User: What surface does this minibinder cover on the copper chaperone PCu(A)C, from Oceanospirillaceae?
Target: MSRSLRWLGAAILMSSAVTLNAETLVDVGDAYIRMPIPGKDMSAAFMTLHNGSSAEQKLVSASADWAKAIEIHTHIHDHATGTMQMRQIPDLPIPAGETVTLQPGGLHLMLFGLASELPAKPEMKLCFADGHCQQVSADVRDMRL
Starting binder: QTLAERTLELLERIQAPMEDRIDAAYAERREEVGGTLEFPNPDGPYLAFLEFLEAFRRYVARRAQ

The two are predicted to dock like this:
């Protein structure tokens, strides 16, 4: 005949400090800024955005300490009329498992109100519709002939 | 670095000042146009150059795989 166990296990809540890494749900590659023409305070930035996650990601904003404003832009080429339009878009969807490429003549970041001298390794903050933000380092490329 | 890759770098340096002109035109009129600016002369060599360059980028990217 067994007697009832009287052991009350103390539940020790081990507060593991879960350090949430800065989330990098979107893999940013080949990030660069076209070096601005002397005397201009605007330029463009380019990169690849790969969404390795299982859900759509959506870029909604970008910012940097060395720019007053950063806008998401696209070029629209109408081959029937042979026209080209440049338009700001409010966000950039990146489907699950897909890569979206920002490149000259297409999707890009427009940079306005640039500091007179950019940092040697400029950083941008990219923020997404789910509320996470990522820091991105870019090269400065001199594209002058 | 391959010849194709070097060629692409040169083509992008040719593209860059044309894109700078487009960007400057947009920035100059940004407040007026409400976020869309159309560029005249649609059949110019620049549109043909963009189409070629897009195809050439894909070619270079496929070779790098």
């Amino acid at each position: 005949m067994s007697r009832s166990l009287r052991w009350l296990g103390a539940a020790i809540l081990m507060s593991s400090a879960v350090t949430l890494n800065a989330e990098t749900l979107v893999d940013v590659g080949d990030a660069y800024i076209r070096m601005p023409i002397p005397g201009k305070d605007m330029s463009a930035a380019f990169m690849t955005l790969h969404n390795g996650s299982s859900a759509e990601q959506k870029l909604v904003s970008a910012s940097a300490d060395w720019a007053k404003a950063i806008e998401i832009h696209t070029h629209i080429h109408d081959h029937a009329t042979g026209t080209m339009q440049m338009r700001q878009i409010p966000d950039l969807p990146i489907p699950a498992g897909e890569t979206v490429t920002l490149q000259p003549g297409g999707l890009h970041l427009m940079l306005f109100g640039l500091a007179s001298e950019l940092p040697a390794k400029p950083e941008m903050k990219l923020c997404f519709a789910d509320g996470h933000c990522q820091q991105v380092s870019a090269d400065v490329r001199d594209m002058r002939l | 670095q391959t010849l194709a890759e070097r060629t692409l770098e040169l083509l992008e340096r040719i593209q860059a000042p044309m894109e700078d002109r487009i960007d400057a035109a947009y920035a100059e009129r940004r407040e007026e146009v409400g976020g869309t600016l159309e560029f005249p002369n649609p059949d110019g060599p620049y549109l043909a150059f963009l189409e070629f360059l897009e195809a050439f980028r894909r070619y270079v990217a496929r070779r790098a795989q």

Expert: It covers strands rich in methionine and histidine, plus nearby loops. The binder's first helix lies across target M42, M110 and F112, while its short strand and flanking loops pair with the target backbone from M84 to Q88. All structures and outcomes here are computed, with no laboratory measurement behind them.

User: Binder I14 grazes target L145, and L47 grazes target T83 and M84. Do I14L and L47K together weaken binding?

Expert: Yes, weaker binding is predicted, with no reliable placement on the target. Either swap could disturb the binder's own packing. The parent, meaning the best design so far, stays.

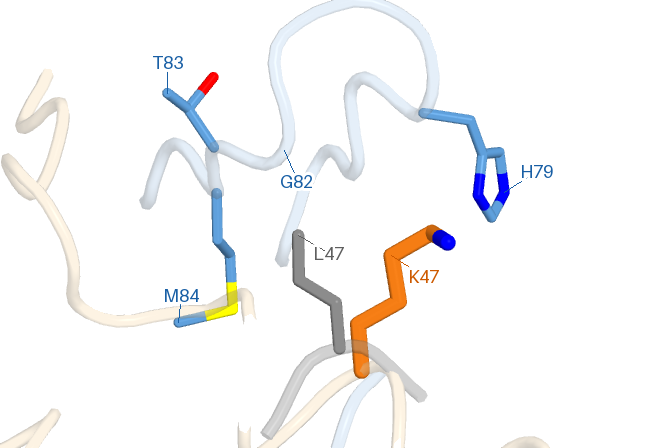
L47K near target T83 and M84, with the old side chain gray, the new one orange and target residues blue. Throughout, dashed lines are the polar contacts of just the one model drawn; the text goes by what most predictions agree on, which may be fewer bonds.

User: Consider E12G with D23Q. Binder E12 brushes target M143, while D23 forms a salt bridge with target R34 and touches M42 and M110. Does the pair raise, lower or preserve binding?

Expert: It lowers predicted binding and leaves the pose uncertain. Glycine can destabilize a helix and glutamine removes a charge, but their effects cannot be separated.

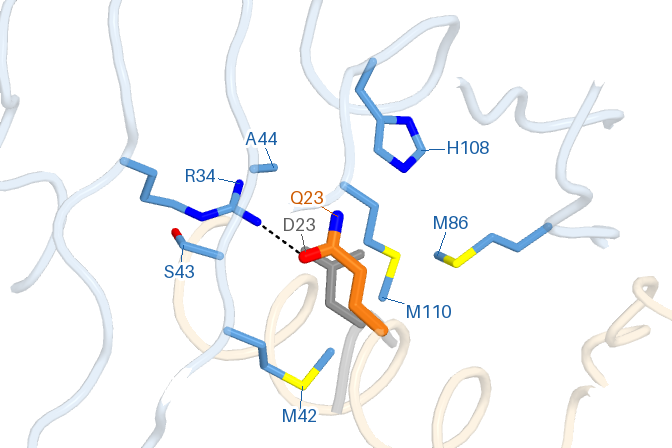
D23Q near target R34, M42 and M110.

User: Binder G35, in a loop, makes a backbone hydrogen bond with target Q88. After G35I, does binding go down?

Expert: Yes, the prediction drops sharply, and no dependable pose emerges. The turn into the strand may need backbone angles that come easily to glycine and poorly to branched isoleucine.

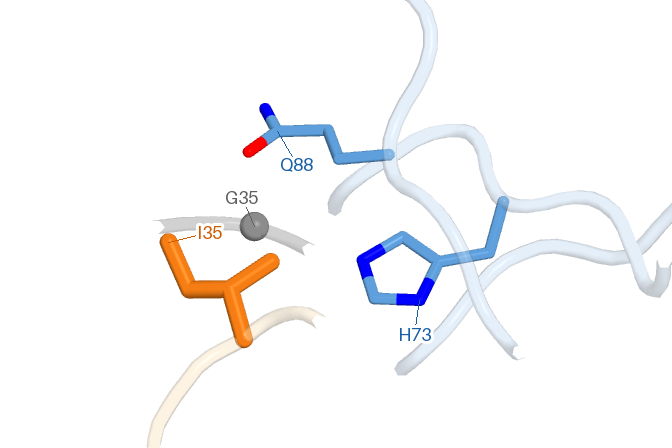
G35I near target H73 and Q88.

User: Is D23Y, which replaces the aspartate paired with target R34, expected to increase affinity?

Expert: Yes, a large increase is expected, and this becomes the parent. Y23 packs against target A44, H75, M86, H108 and M110, hydrogen bonding to both histidines. The ring probably fills a hollow that aspartate cannot. Binder E19 takes over the R34 salt bridge, and E28 pairs with target K40.

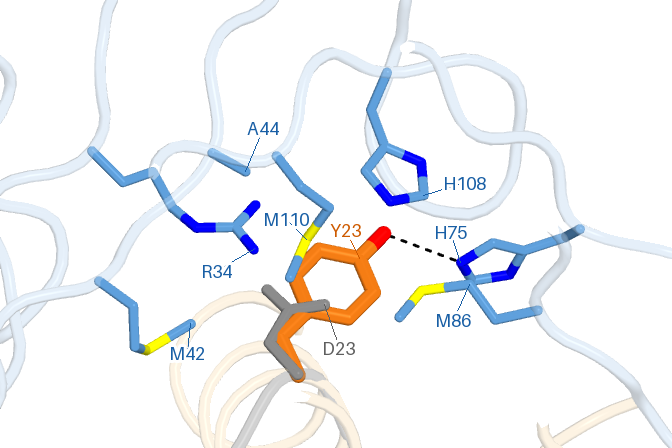
D23Y among target A44, H75, M86, H108 and M110.

User: Binder R21 skims target I37, while E38 hydrogen bonds to target T83 and touches Q85. Does the R21K, E38R variant bind more tightly than the parent?

Expert: No, less tightly in the model. K21 has no steady contact, R38 keeps only Q85, and Y23 loses some of its histidine contacts. Losing the T83 bond may matter, though neither swap is isolated.

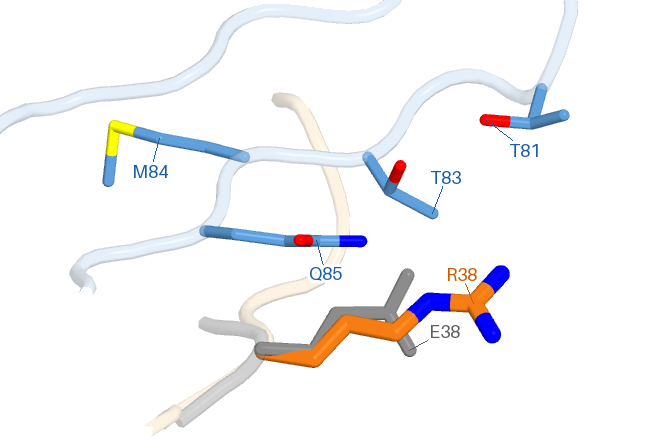
E38R near target T83 and Q85.

User: Binder R30 forms a salt bridge with target E71 and rests on F112. Does R30V, with E38L at that T83 contact, weaken binding?

Expert: Yes, predicted binding is much weaker, without a trustworthy pose. Valine cannot form the bridge, and leucine cannot supply a side-chain hydrogen bond. Either loss could contribute.

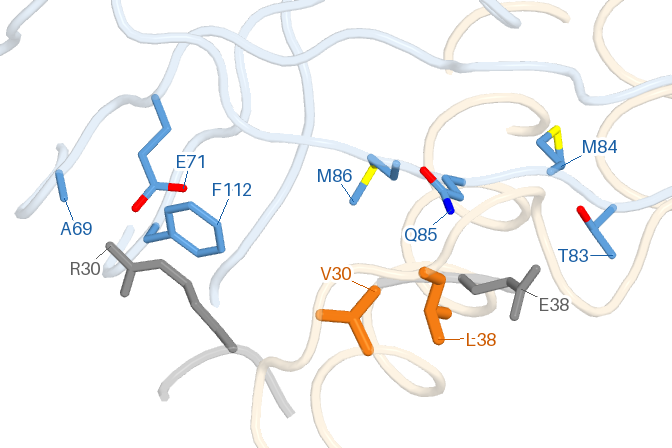
R30V and E38L laid onto the parent's pose, near target E71, F112, T83 and Q85.

User: Consider N41F, at a binder loop residue that only grazes target G82. What happens to binding?

Expert: Predicted binding rises, making this the parent. F41 lies against target M84, Q85 and M86 and forms a backbone hydrogen bond with M84. The backbone bonds from binder G35 and L37 disappear, so the strand seems to shift. An aromatic ring plausibly suits these methionines.

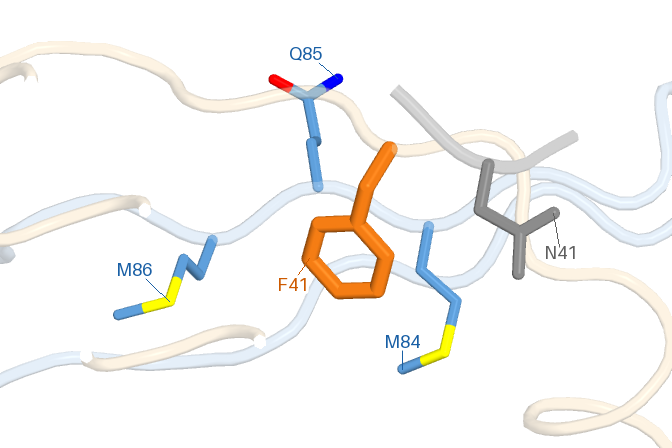
N41F beside target M84, Q85 and M86, with the old binder laid onto the new pose.

User: Binder E38 now forms a salt bridge with target R87. After E38D, does binding fall?

Expert: No, it stays about level in the model, so E38 remains. Aspartate keeps the bridge, suggesting that either acid can reach.

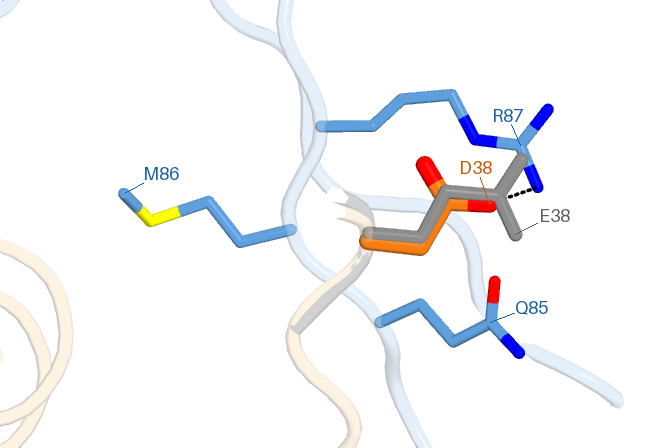
E38D near target R87.

User: Binder L50, in the second helix, lies against target M84 and G105. Is L50M expected to increase affinity?

Expert: No, little change is expected, and the parent stands. M50 only brushes target P104 and G105, so close packing here may contribute little.

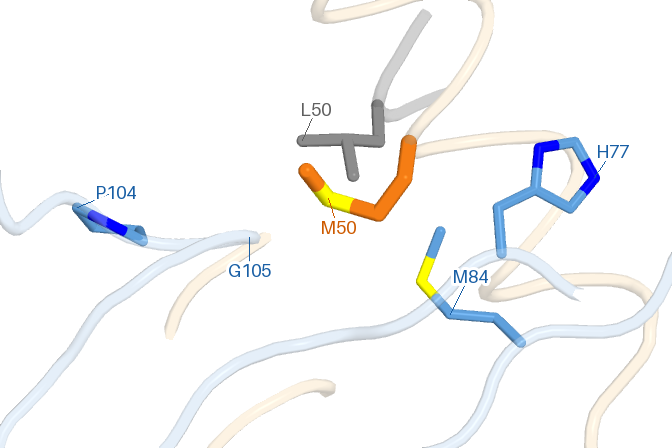
L50M near target M84, P104 and G105.

User: Binder A16 nestles against target R34 and M143. Does the A16S variant bind more tightly?

Expert: No, it is predicted to bind less tightly. S16 keeps only M143, and contacts along the binder strand rearrange. Serine is more polar and less favorable in a helix, which may explain the loss.

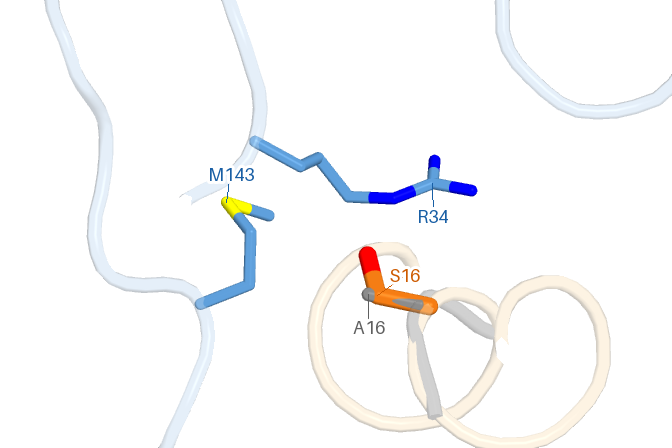
A16S near target R34 and M143.

User: Binder R13 hydrogen bonds to the backbone of target D142 and R144 and lies along M143 and L145. Does R13I weaken binding?

Expert: Yes, according to the prediction. I13 hardly reaches M143 and L145, and both bonds vanish. This target loop seems to favor a long hydrogen bond donor.

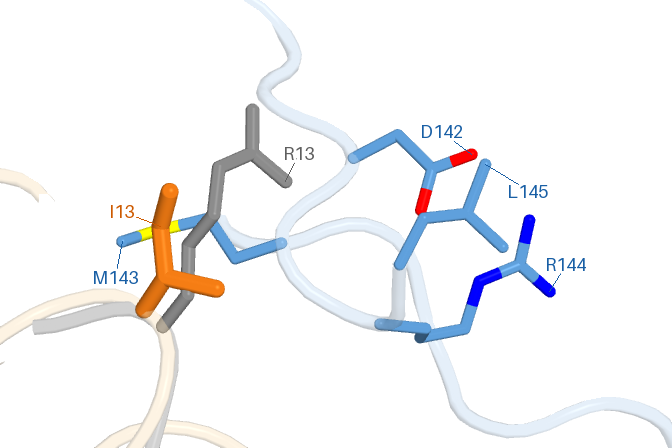
R13I beside target D142, M143, R144 and L145.

User: Consider T36S, where the binder threonine touches and hydrogen bonds to target Q88. Is binding raised, lowered or preserved?

Expert: It is roughly preserved in the model, and T36 stays. Serine makes the same contacts, so the methyl group appears dispensable.

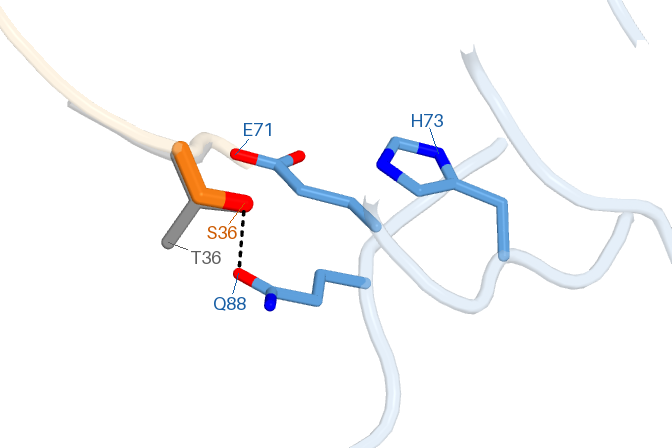
T36S near target Q88.

User: Binder Q15 rests on target P104. After Q15R, does binding go down?

Expert: Yes, predicted binding falls steeply. R15 still touches P104 but brings a positive charge near target R34. Repulsion may unsettle the helix, since binder E19 loses its hydrogen bond to target G105 and Y23 its bond to H75.

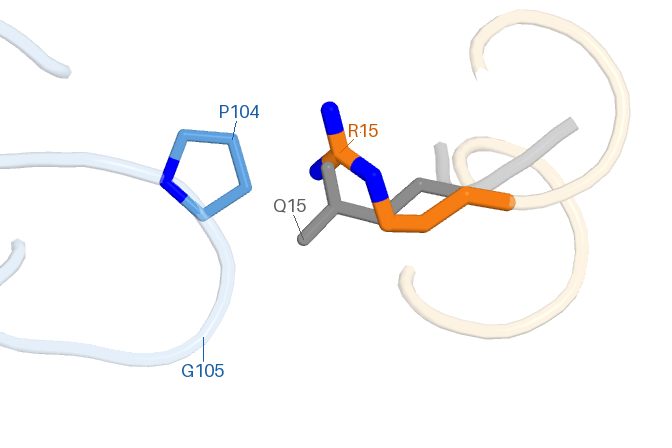
Q15R near target P104 and G105.

User: Binder A24 just reaches target M42. Is A24V expected to increase affinity?

Expert: No, essentially no change is expected, so the parent is kept. V24 only skims target I37, K40 and M42, perhaps being too short to pack firmly.

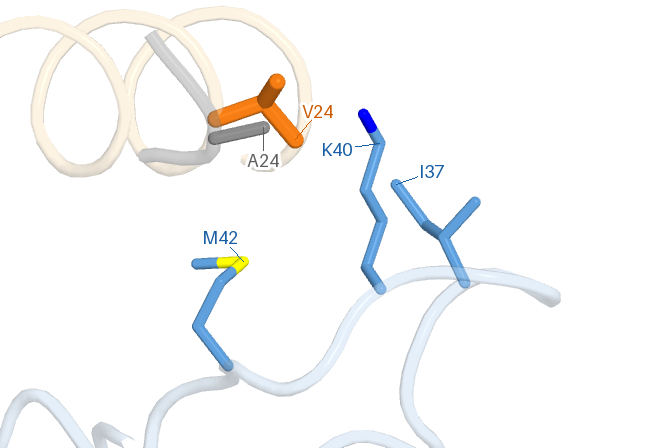
A24V near target I37, K40 and M42.

User: Take A24L at that same M42 contact, with F56Y, where binder F56 has no steady target contact. Does this variant bind more tightly?

Expert: Yes, more tightly in the model, and both swaps carry forward. L24 packs against target I37, K40 and M42, while Y56 stays off the interface. Binder E19 trades its R34 bridge for a hydrogen bond to target H75. Leucine's reach is a plausible cause, but an indirect effect of Y56 cannot be excluded.

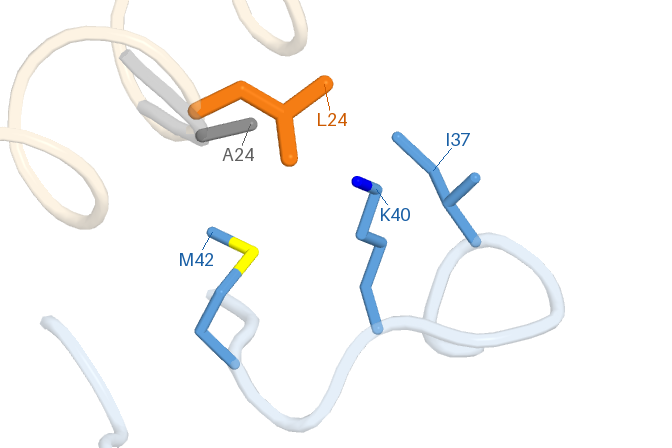
A24L near target I37, K40 and M42.

User: In this parent, binder G35 again bonds to the backbone of target Q88. Does G35W weaken binding?

Expert: Yes, weaker binding is predicted, and the parent stays. W35 keeps that bond and adds packing with target Q88 and I89, so the contacts do not explain the loss. As with isoleucine, the turn may be strained.

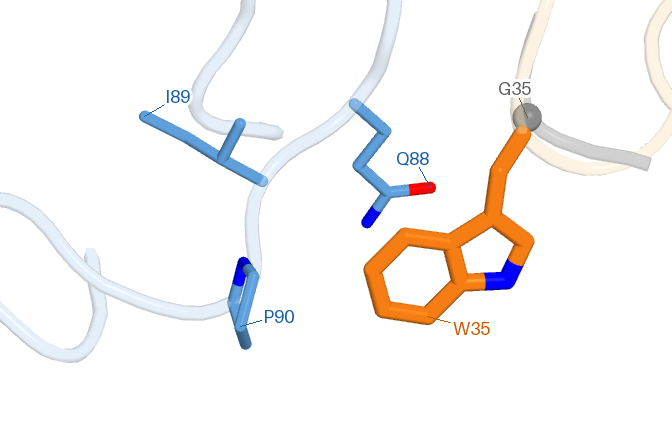
G35W near target Q88 and I89.

User: Which design is best overall?

Expert: The one carrying D23Y, A24L, N41F and F56Y. It has a confidently modelled interface and far better predicted binding than the start.
Final binder: QTLAERTLELLERIQAPMEDRIYLAYAERREEVGGTLEFPFPDGPYLAFLEFLEAYRRYVARRAQ

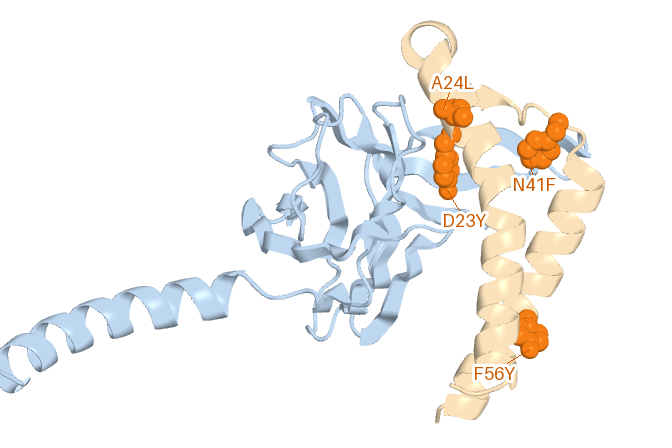
The final complex, with the target pale blue, the binder pale orange and side chains changed from the start as orange spheres.

User: What does this target want from a binder?

Expert: The predictions favor a first helix that fills its methionine-rich face. The clearest gain is tyrosine at binder position 23, packed among target A44, F46, M86, H108 and M110. Leucine at 24 covers target I37, K40 and M42, though its evidence is shared with F56Y. Around these, the modelled interface uses binder R13 against the D142 backbone, D20 against R34 and R30 against E71.

The predictions also favor glycine at binder 35, leading into backbone pairing with target M84 to Q88. Phenylalanine at 41 helps, perhaps indirectly, since binder F39 holds the M84 contacts in the final model. Either acid suits position 38, serine or threonine suits 36, and leucine or methionine suits 50.

They disfavor bulk at binder 35, serine at 16, a short hydrophobic side chain at 13, and especially a positive charge at 15, near target R34.